# Reading a nanobody interface, edit by edit

The target is a Streptomycetaceae protein annotated as the bifunctional DNA-binding transcriptional regulator and antitoxin of the YhaV-PrlF toxin-antitoxin module, and the sequence used here may be one domain of it. The site is mostly helical, with hydrophobic side chains lying among polar and charged ones.

Target sequence: MDGLPASVDHDILAHRSIAAIATIRETLGCTVHQAVDAYARRYEELRRDRPGDFRQELRGDRPKDFRPSPEE

The binder is a 119-residue nanobody, starting as: EVQLVESGGGVVQPGGSLRLSCAASGFTDGDYVMTWYRQAAGIERELIASILDESLIDYVDSVKGRFTISRDNSENTMYLQMNSLRAEDTGLYYCAAFNISNPRGPLYWGQGTLVTVSS

Predicted complex (target, then binder):
């Protein structure tokens, strides 16, 4: 198993695709296309194995968006 | 729909320069890898440069140091500055793109712009 940093999975699950690809490219010393291919394969694995861990993109109505900031 | 339109091709002498443009329209949310390919007569289409982000750029060895890819994300336009052109650079240059969020999805292609390097 290729030893990619845990941050790659965290970035994929959070939809931070550019960050994940940049980390893969730096770690593996590969081309952009190769890094995107590795990203795509890992994305599909995470989508199948951990679908509930992806950040919800269609859930835009979090009630805590209006939390006040009373501190100065 | 995603559409890609290349421009800037032409006839140039060896040692000359050309600047190709690829204007994209219809990109959806997400990030796209944009790539230049070229195809000489009777040869397979060759990837020559790709860009996802200013820090994520590749070139094949045969063009490294002579060609510069760049991208204006605000206009979804990719450029290829081609310097020190050689006869073997003659060919049809294609812009291609794909969405990294759907990597098994469609690869979009332009129609190509012809570059002829002749003395």
């Amino acid at each position: 198993m290729d030893g990619l940093p845990a941050s790659v999975d965290h970035d994929i699950l959070a939809h931070r695709s550019i960050a994940a690809i940049a980390t893969i490219r730096e770690t593996l010393g590969c081309t952009v296309h190769q890094a995107v291919d590795a990203y795509a394969r890992r994305y599909e694995e995470l989508r199948r194995d951990r679908p509930g861990d992806f950040r919800q993109e269609l859930r835009g109505d979090r009630p805590k968006d209006f939390r006040p900031s009373p501190e100065e | 729909e995603v559409q890609l339109v290349e421009s800037g091709g032409g006839v140039v002498q060896p040692g000359g320069s050309l600047r190709l443009s690829c204007a994209a329209s219809g990109f959806t949310d997400g990030d796209y890898v944009m790539t230049w390919y070229r195809q000489a007569a009777g040869i397979e289409r060759e990837l020559i440069a790709s860009i996802l982000d200013e820090s994520l750029i590749d070139y094949v060895d045969s063009v490294k140091g002579r060609f510069t890819i760049s991208r204006d994300n605000s206009e979804n336009t990719m450029y290829l500055q081609m310097n020190s052109l050689r006869a073997e650079d003659t060919g049809l240059y294609y812009c291609a793109a794909f969405n990294i969020s759907n990597p098994r999805g469609p690869l979009y292609w332009g129609q190509g712009t012809l570059v002829t390097v002749s003395s």

All structures and outcomes here are computed predictions, not measurements. Residues are numbered sequentially along each chain, without an antibody numbering scheme. Each trial edits the best binder so far, called the reference.

## 1. p.Ser50Thr and p.Asp58Gly

In the binder's CDR2 loop, Ser50 grazes target Val32 and His33. Binder Asp58 forms a salt bridge with target Arg25, rests against Thr31 and Val32, and hydrogen-bonds to the Val32 backbone. True or false: these edits raise predicted affinity?

False; it falls, and the start remains the reference. Thr50 meets target His33, but Gly58 only brushes Val32, and the binder shifts, rearranging its CDR3 contacts. Losing the aspartate's interactions is a plausible cause, though neither edit is tested alone.

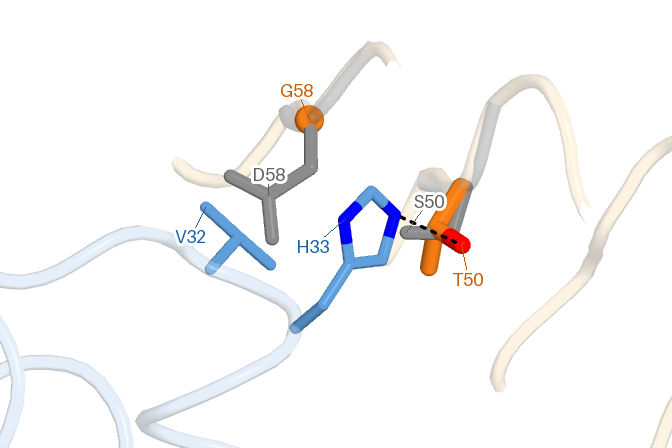
Edits p.Asp58Gly and p.Ser50Thr near target Val32 and His33, with the old binder overlaid on the new pose (old side chains gray, new ones orange, target residues blue). Only one of the repeated predictions is pictured each time, with dashes for its possible hydrogen bonds; the discussion ignores those that don't recur across predictions.

## 2. p.Leu52Gly and p.Asp58Trp

Binder Leu52 lies against target Ile18 and Ile21, while binder Asp58 pairs with target Arg25. How would binding shift with these edits?

It is predicted to weaken sharply, so both are dropped. The model finds no reliable placement for the binder. Removing a hydrophobic contact and replacing a charge with a bulky ring could each contribute.

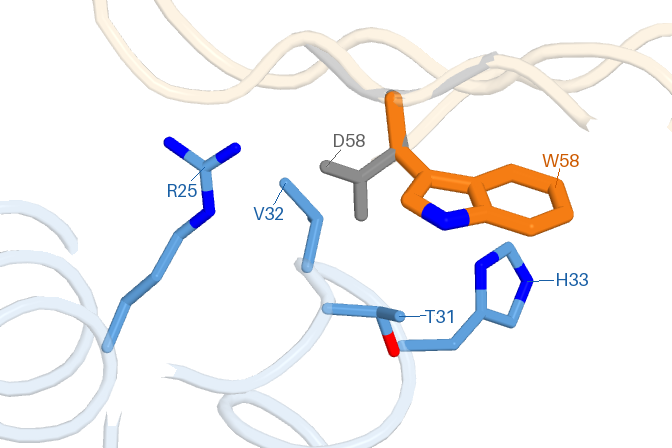
Edit p.Asp58Trp, overlaid on the earlier pose, near target Arg25, Thr31, Val32 and His33.

## 3. p.Asp58Ile and p.Ile100Leu

Binder Asp58 engages target Arg25, Thr31 and Val32, and Ile100 in CDR3 touches target Ile21 and Val36. In the model, do these edits tighten or loosen the complex?

They loosen it greatly and are discarded. No dependable pose emerges. Isoleucine cannot make aspartate's polar side-chain contacts, but the leucine may share the blame.

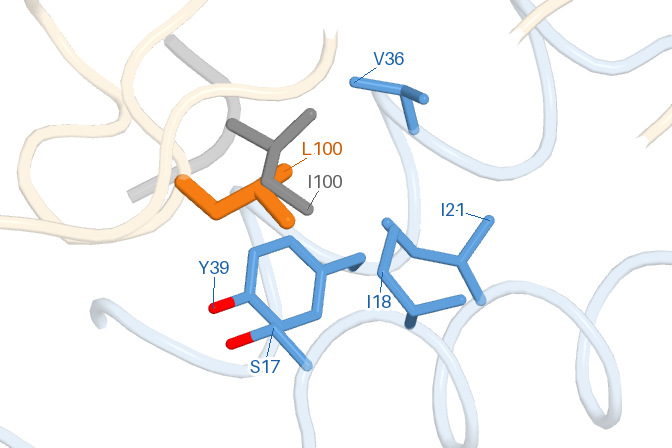
Edit p.Ile100Leu among target Ser17, Ile18, Ile21, Val36 and Tyr39.

## 4. p.Ile57Trp and p.Ile100Val

The backbone of binder Ile57 hydrogen-bonds to target Arg25, and binder Ile100 sits on target Ile21 and Val36. If the binder carried these edits, would binding get stronger?

Yes, predicted binding strengthens, and this becomes the reference. Trp57 keeps the backbone bond. Val100 keeps both hydrophobic contacts, touches target Ser17 and adds backbone hydrogen bonds to Ser17 and Tyr39. Binder Val33, Ser50 and Pro103 also gain contacts. The smaller valine may let CDR3 settle closer, although the tryptophan's contribution cannot be separated.

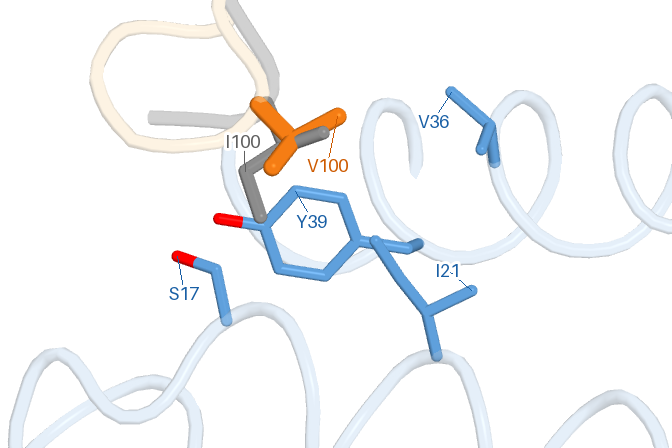
Edit p.Ile100Val near target Ser17, Ile21, Val36 and Tyr39, with the old binder overlaid on the new pose.

## 5. p.Asp29Gln and p.Asn102Tyr

Neither Asp29 in CDR1 nor Asn102 in CDR3 touches the target consistently. Could these edits boost affinity?

No, predicted affinity drops, and the reference stands. Gln29 skims target Arg59, and Tyr102 hydrogen-bonds to target Glu57. These added contacts do not explain the decline.

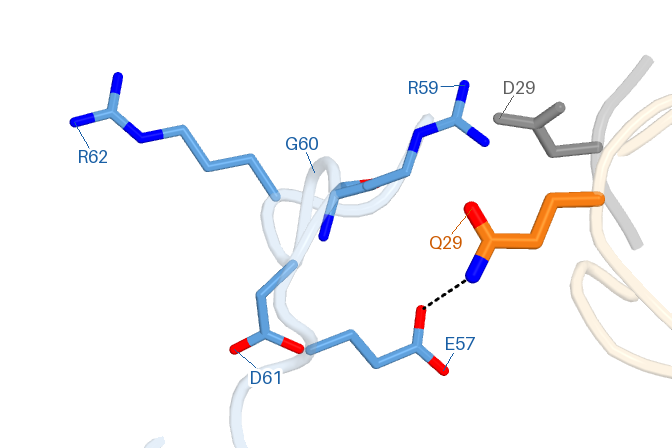
Edit p.Asp29Gln near target Glu57, Arg59, Asp61 and Arg62.

## 6. p.Asp29Glu and p.Arg104Tyr

Binder Asp29 has no stable partner. Arg104 in CDR3 forms a salt bridge with target Glu44 and lies against the like-charged target Arg47. True or false: these edits improve predicted affinity?

False; it falls steeply, and neither is kept. Glu29 still lacks a partner, and Tyr104 only grazes target Arg41. The binder shifts, and its Val100 loses the hydrogen bond to target Tyr39. The missing salt bridge is a likely contributor.

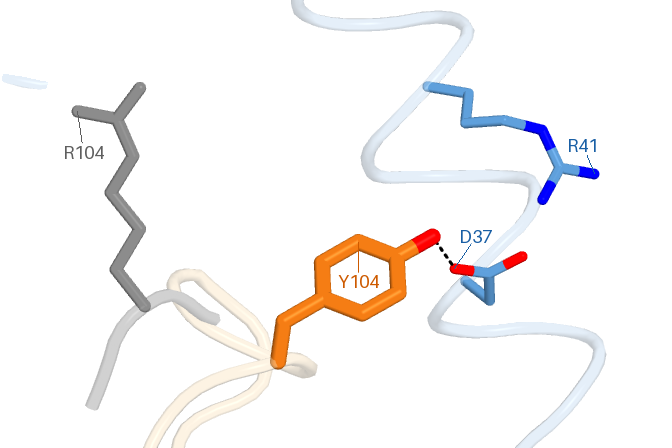
Edit p.Arg104Tyr near target Asp37 and Arg41, with the old binder overlaid on the new pose.

## 7. p.Asp29Ile and p.Ser101Leu

Binder Asp29 makes no lasting contact, while Ser101 in CDR3 lightly touches target Ser17 and Tyr39. How would binding respond to these edits?

It is predicted to weaken greatly, leaving the reference unchanged. Ile29 finds no steady partner, and Leu101 brushes target His15 and Ser17. Binder Asp31 loses target Ile18, and binder Val100 loses target Val36, so either edit may be disturbing its own loop.

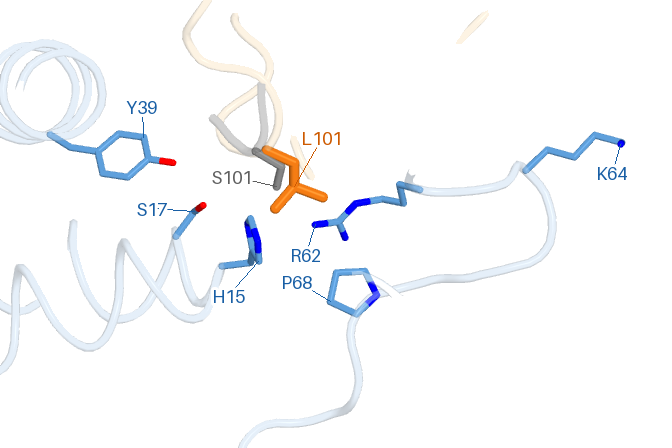
Edit p.Ser101Leu near target His15, Ser17 and Tyr39.

## 8. p.Arg104His

Binder Arg104 lies along target Glu44 and Arg47, pairing its charge with the glutamate. Does histidine here tighten or loosen the modelled complex?

It loosens it markedly, so arginine stays. His104 merely skims target Asp37. Binder Val100 gains packing against target Tyr39, but binder Ser50 and Pro103 lose contacts. This single edit suggests that arginine's reach and charge matter, since histidine is shorter and mostly neutral.

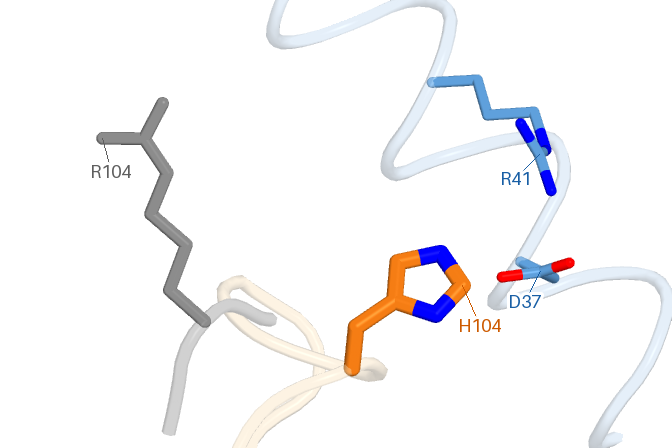
Edit p.Arg104His near target Asp37 and Arg41, with the old binder overlaid on the new pose.

## 9. p.Ser101Glu

Binder Ser101 just reaches target Ser17 and Tyr39. If the binder carried glutamate here, would it bind more strongly?

No, predicted binding is far weaker, and the edit is dropped. The model cannot place the binder reliably, so either size or negative charge could be responsible.

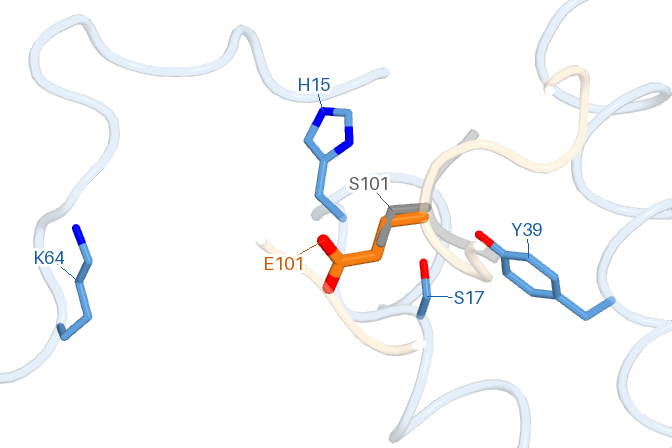
Edit p.Ser101Glu near target His15, Ser17, Tyr39 and Lys64.

## 10. p.Ser101Arg

The same binder serine, beside target Ser17 and Tyr39, now takes a positive charge. Could that boost affinity?

No, computed affinity drops sharply, and serine stays. Arg101 hydrogen-bonds to the backbone of target His15 and rests on Ser17, which does not explain the loss. With hydrophobic, acidic and basic replacements all faring poorly, the loop probably needs a small residue here.

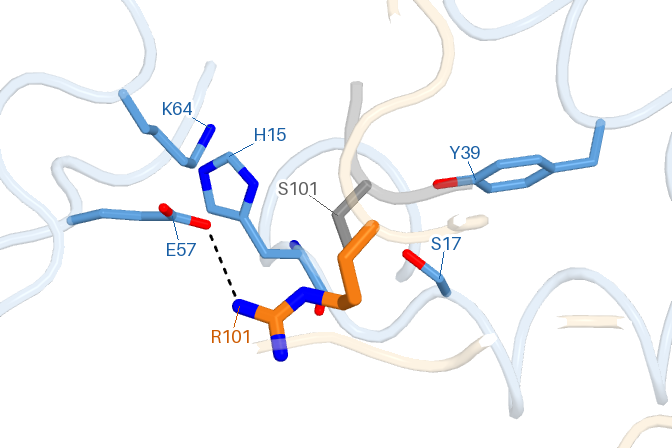
Edit p.Ser101Arg near target His15, Ser17, Tyr39, Glu57 and Lys64.

## 11. p.Val100Leu

Binder Val100 touches target Ser17, Ile21 and Val36, and its backbone hydrogen-bonds to Ser17 and Tyr39. True or false: leucine increases predicted affinity?

False; it decreases, and valine is retained. Leu100 adds packing against target Tyr39 but loses the Ser17 hydrogen bond, while binder Pro103 and Arg104 give up contacts. The longer side chain may nudge CDR3 out of position.

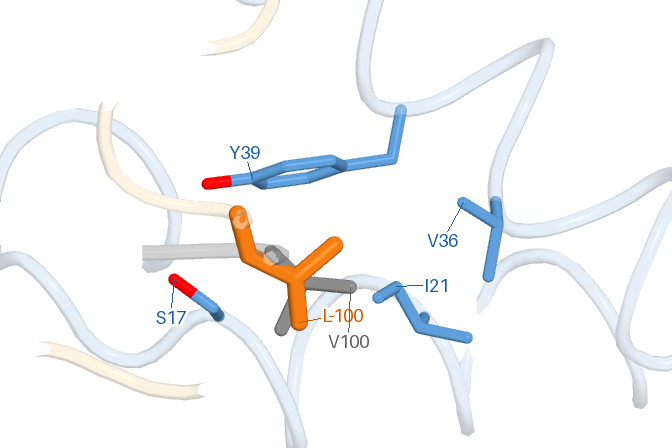
Edit p.Val100Leu among target Ser17, Ile21, Val36 and Tyr39.

## 12. p.Leu56Ile and p.Asp58Arg

Binder Leu56 rests on target Ala22 and Arg25. Binder Asp58 touches target Thr31 and Val32 and hydrogen-bonds to the latter's backbone. How would binding change with these edits?

It is expected to be much weaker, so neither is adopted. No trustworthy pose results. Arginine cannot replace aspartate as a hydrogen-bond acceptor and might repel target Arg25, though the altered branching at position 56 could also matter.

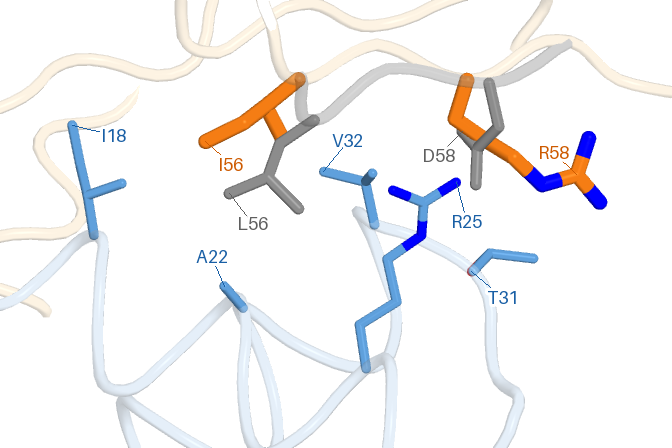
Edits p.Asp58Arg and p.Leu56Ile, overlaid on the earlier pose, near target Ala22, Arg25, Thr31 and Val32.

## 13. p.Ser50Phe and p.Asn102His

Binder Ser50 sits against target Val32, while binder Asn102 has no regular contact. In the model, do these edits tighten or loosen the complex?

They loosen it severely, and the reference holds. The binder's placement is uncertain. A phenyl ring may not fit where serine sits, but the histidine's effect is unknown.

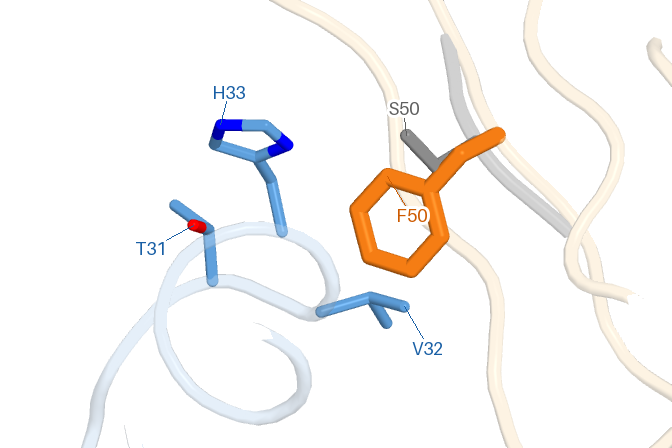
Edit p.Ser50Phe, overlaid on the earlier pose, near target Thr31, Val32 and His33.

## 14. p.Ser50Arg

Here binder Ser50, which touches target Val32, changes alone. With arginine there, would binding get stronger?

No, it is predicted to be far weaker, and serine remains. The model settles on no reliable pose. Threonine, phenylalanine and arginine are all larger than serine and all appear in poorer designs, suggesting limited room.

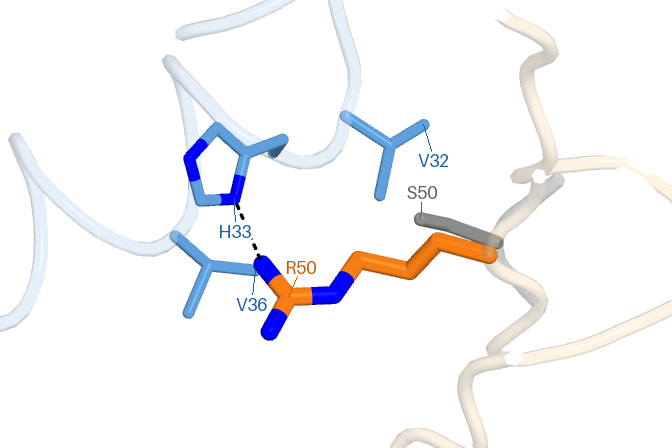
Edit p.Ser50Arg near target Val32, His33 and Val36.

## 15. p.Val33Leu

Val33 in the binder's CDR1 contacts target Val36. Could leucine boost affinity?

Yes, predicted affinity rises, making this the reference. Leu33 reaches both target His33 and Val36. Binder Tyr37 gains a hydrogen bond to that histidine, while binder Ser50 loses its packing against target Val32. The longer side chain probably covers this helical surface more fully.

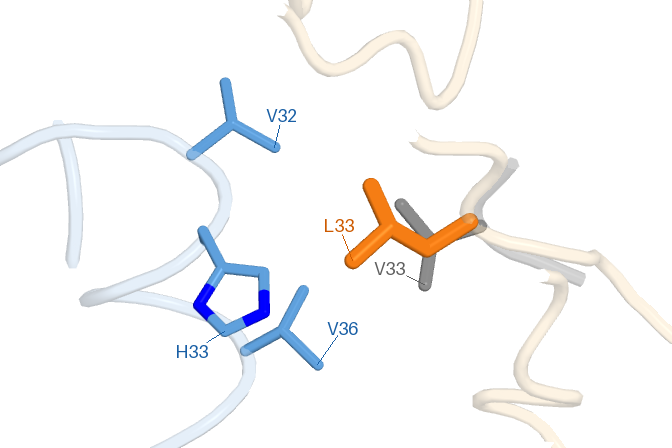
Edit p.Val33Leu near target Val32, His33 and Val36.

## 16. p.Leu33Tyr and p.Asp53Thr

Binder Leu33 lies on target His33 and Val36, and Asp53 in CDR2 grazes target Ile18. True or false: these edits raise predicted affinity?

True; it goes up, and both are kept. Tyr33 spans target Val32, His33 and Val36 and hydrogen-bonds to the histidine, while Thr53 nestles against target Ile18. Binder Leu56 gains target Val32, binder Val100 trades packing on target Val36 for Ser17, and binder Tyr37 loses its hydrogen bond. A broad ring with a hydroxyl may suit this mixed patch, and uncharged threonine may suit a hydrophobic neighbour, but neither edit can be credited alone.

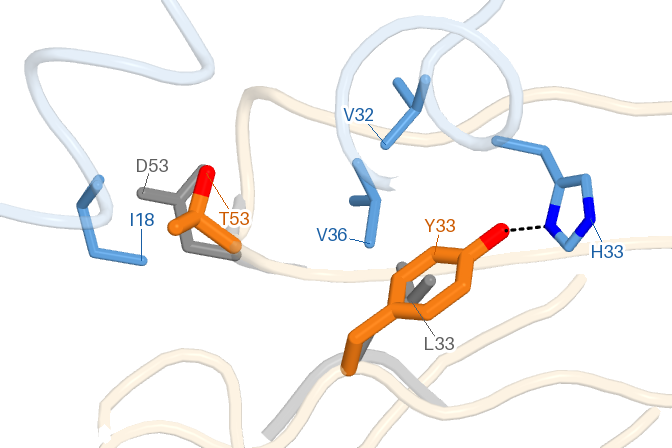
Edits p.Leu33Tyr and p.Asp53Thr near target Ile18, Val32, His33 and Val36.

## What this target wants from a binder

The best design is that of trial 16, which is predicted to bind far better than the start. It carries p.Val33Tyr, p.Asp53Thr, p.Ile57Trp and p.Ile100Val.

Final sequence: EVQLVESGGGVVQPGGSLRLSCAASGFTDGDYYMTWYRQAAGIERELIASILTESLWDYVDSVKGRFTISRDNSENTMYLQMNSLRAEDTGLYYCAAFNVSNPRGPLYWGQGTLVTVSS

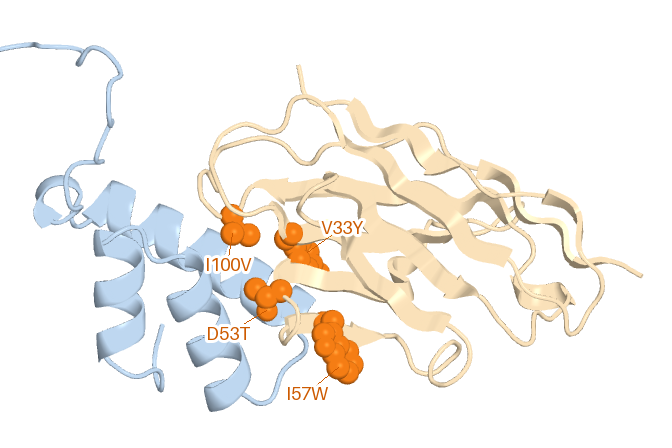
The whole final complex, with the target pale blue, the binder pale orange and side chains that differ from the start as orange spheres.

The predictions favor covering the target's hydrophobic residues. Binder Leu52 and Thr53 meet target Ile18, binder Leu52 and Val100 meet target Ile21, and binder Tyr33, Leu56 and Phe98 together cover target Val32 and Val36. Binder position 33 rewards a side chain larger than valine, whereas position 100 does best with compact valine, its backbone bonded to target Ser17 and Tyr39.

They also favor keeping complementary charges: binder Asp58 for target Arg25, and binder Arg104 for target Glu44. The case for Asp58 is less direct, because it only changes alongside other residues.

The models argue against enlarging binder Ser50 or Ser101, and edits involving binder positions 29 and 102 bring no benefit in the combinations tried. Extra contacts alone do not ensure better predicted binding: the favored designs add packing while preserving the backbone hydrogen bonds of CDR2 and CDR3.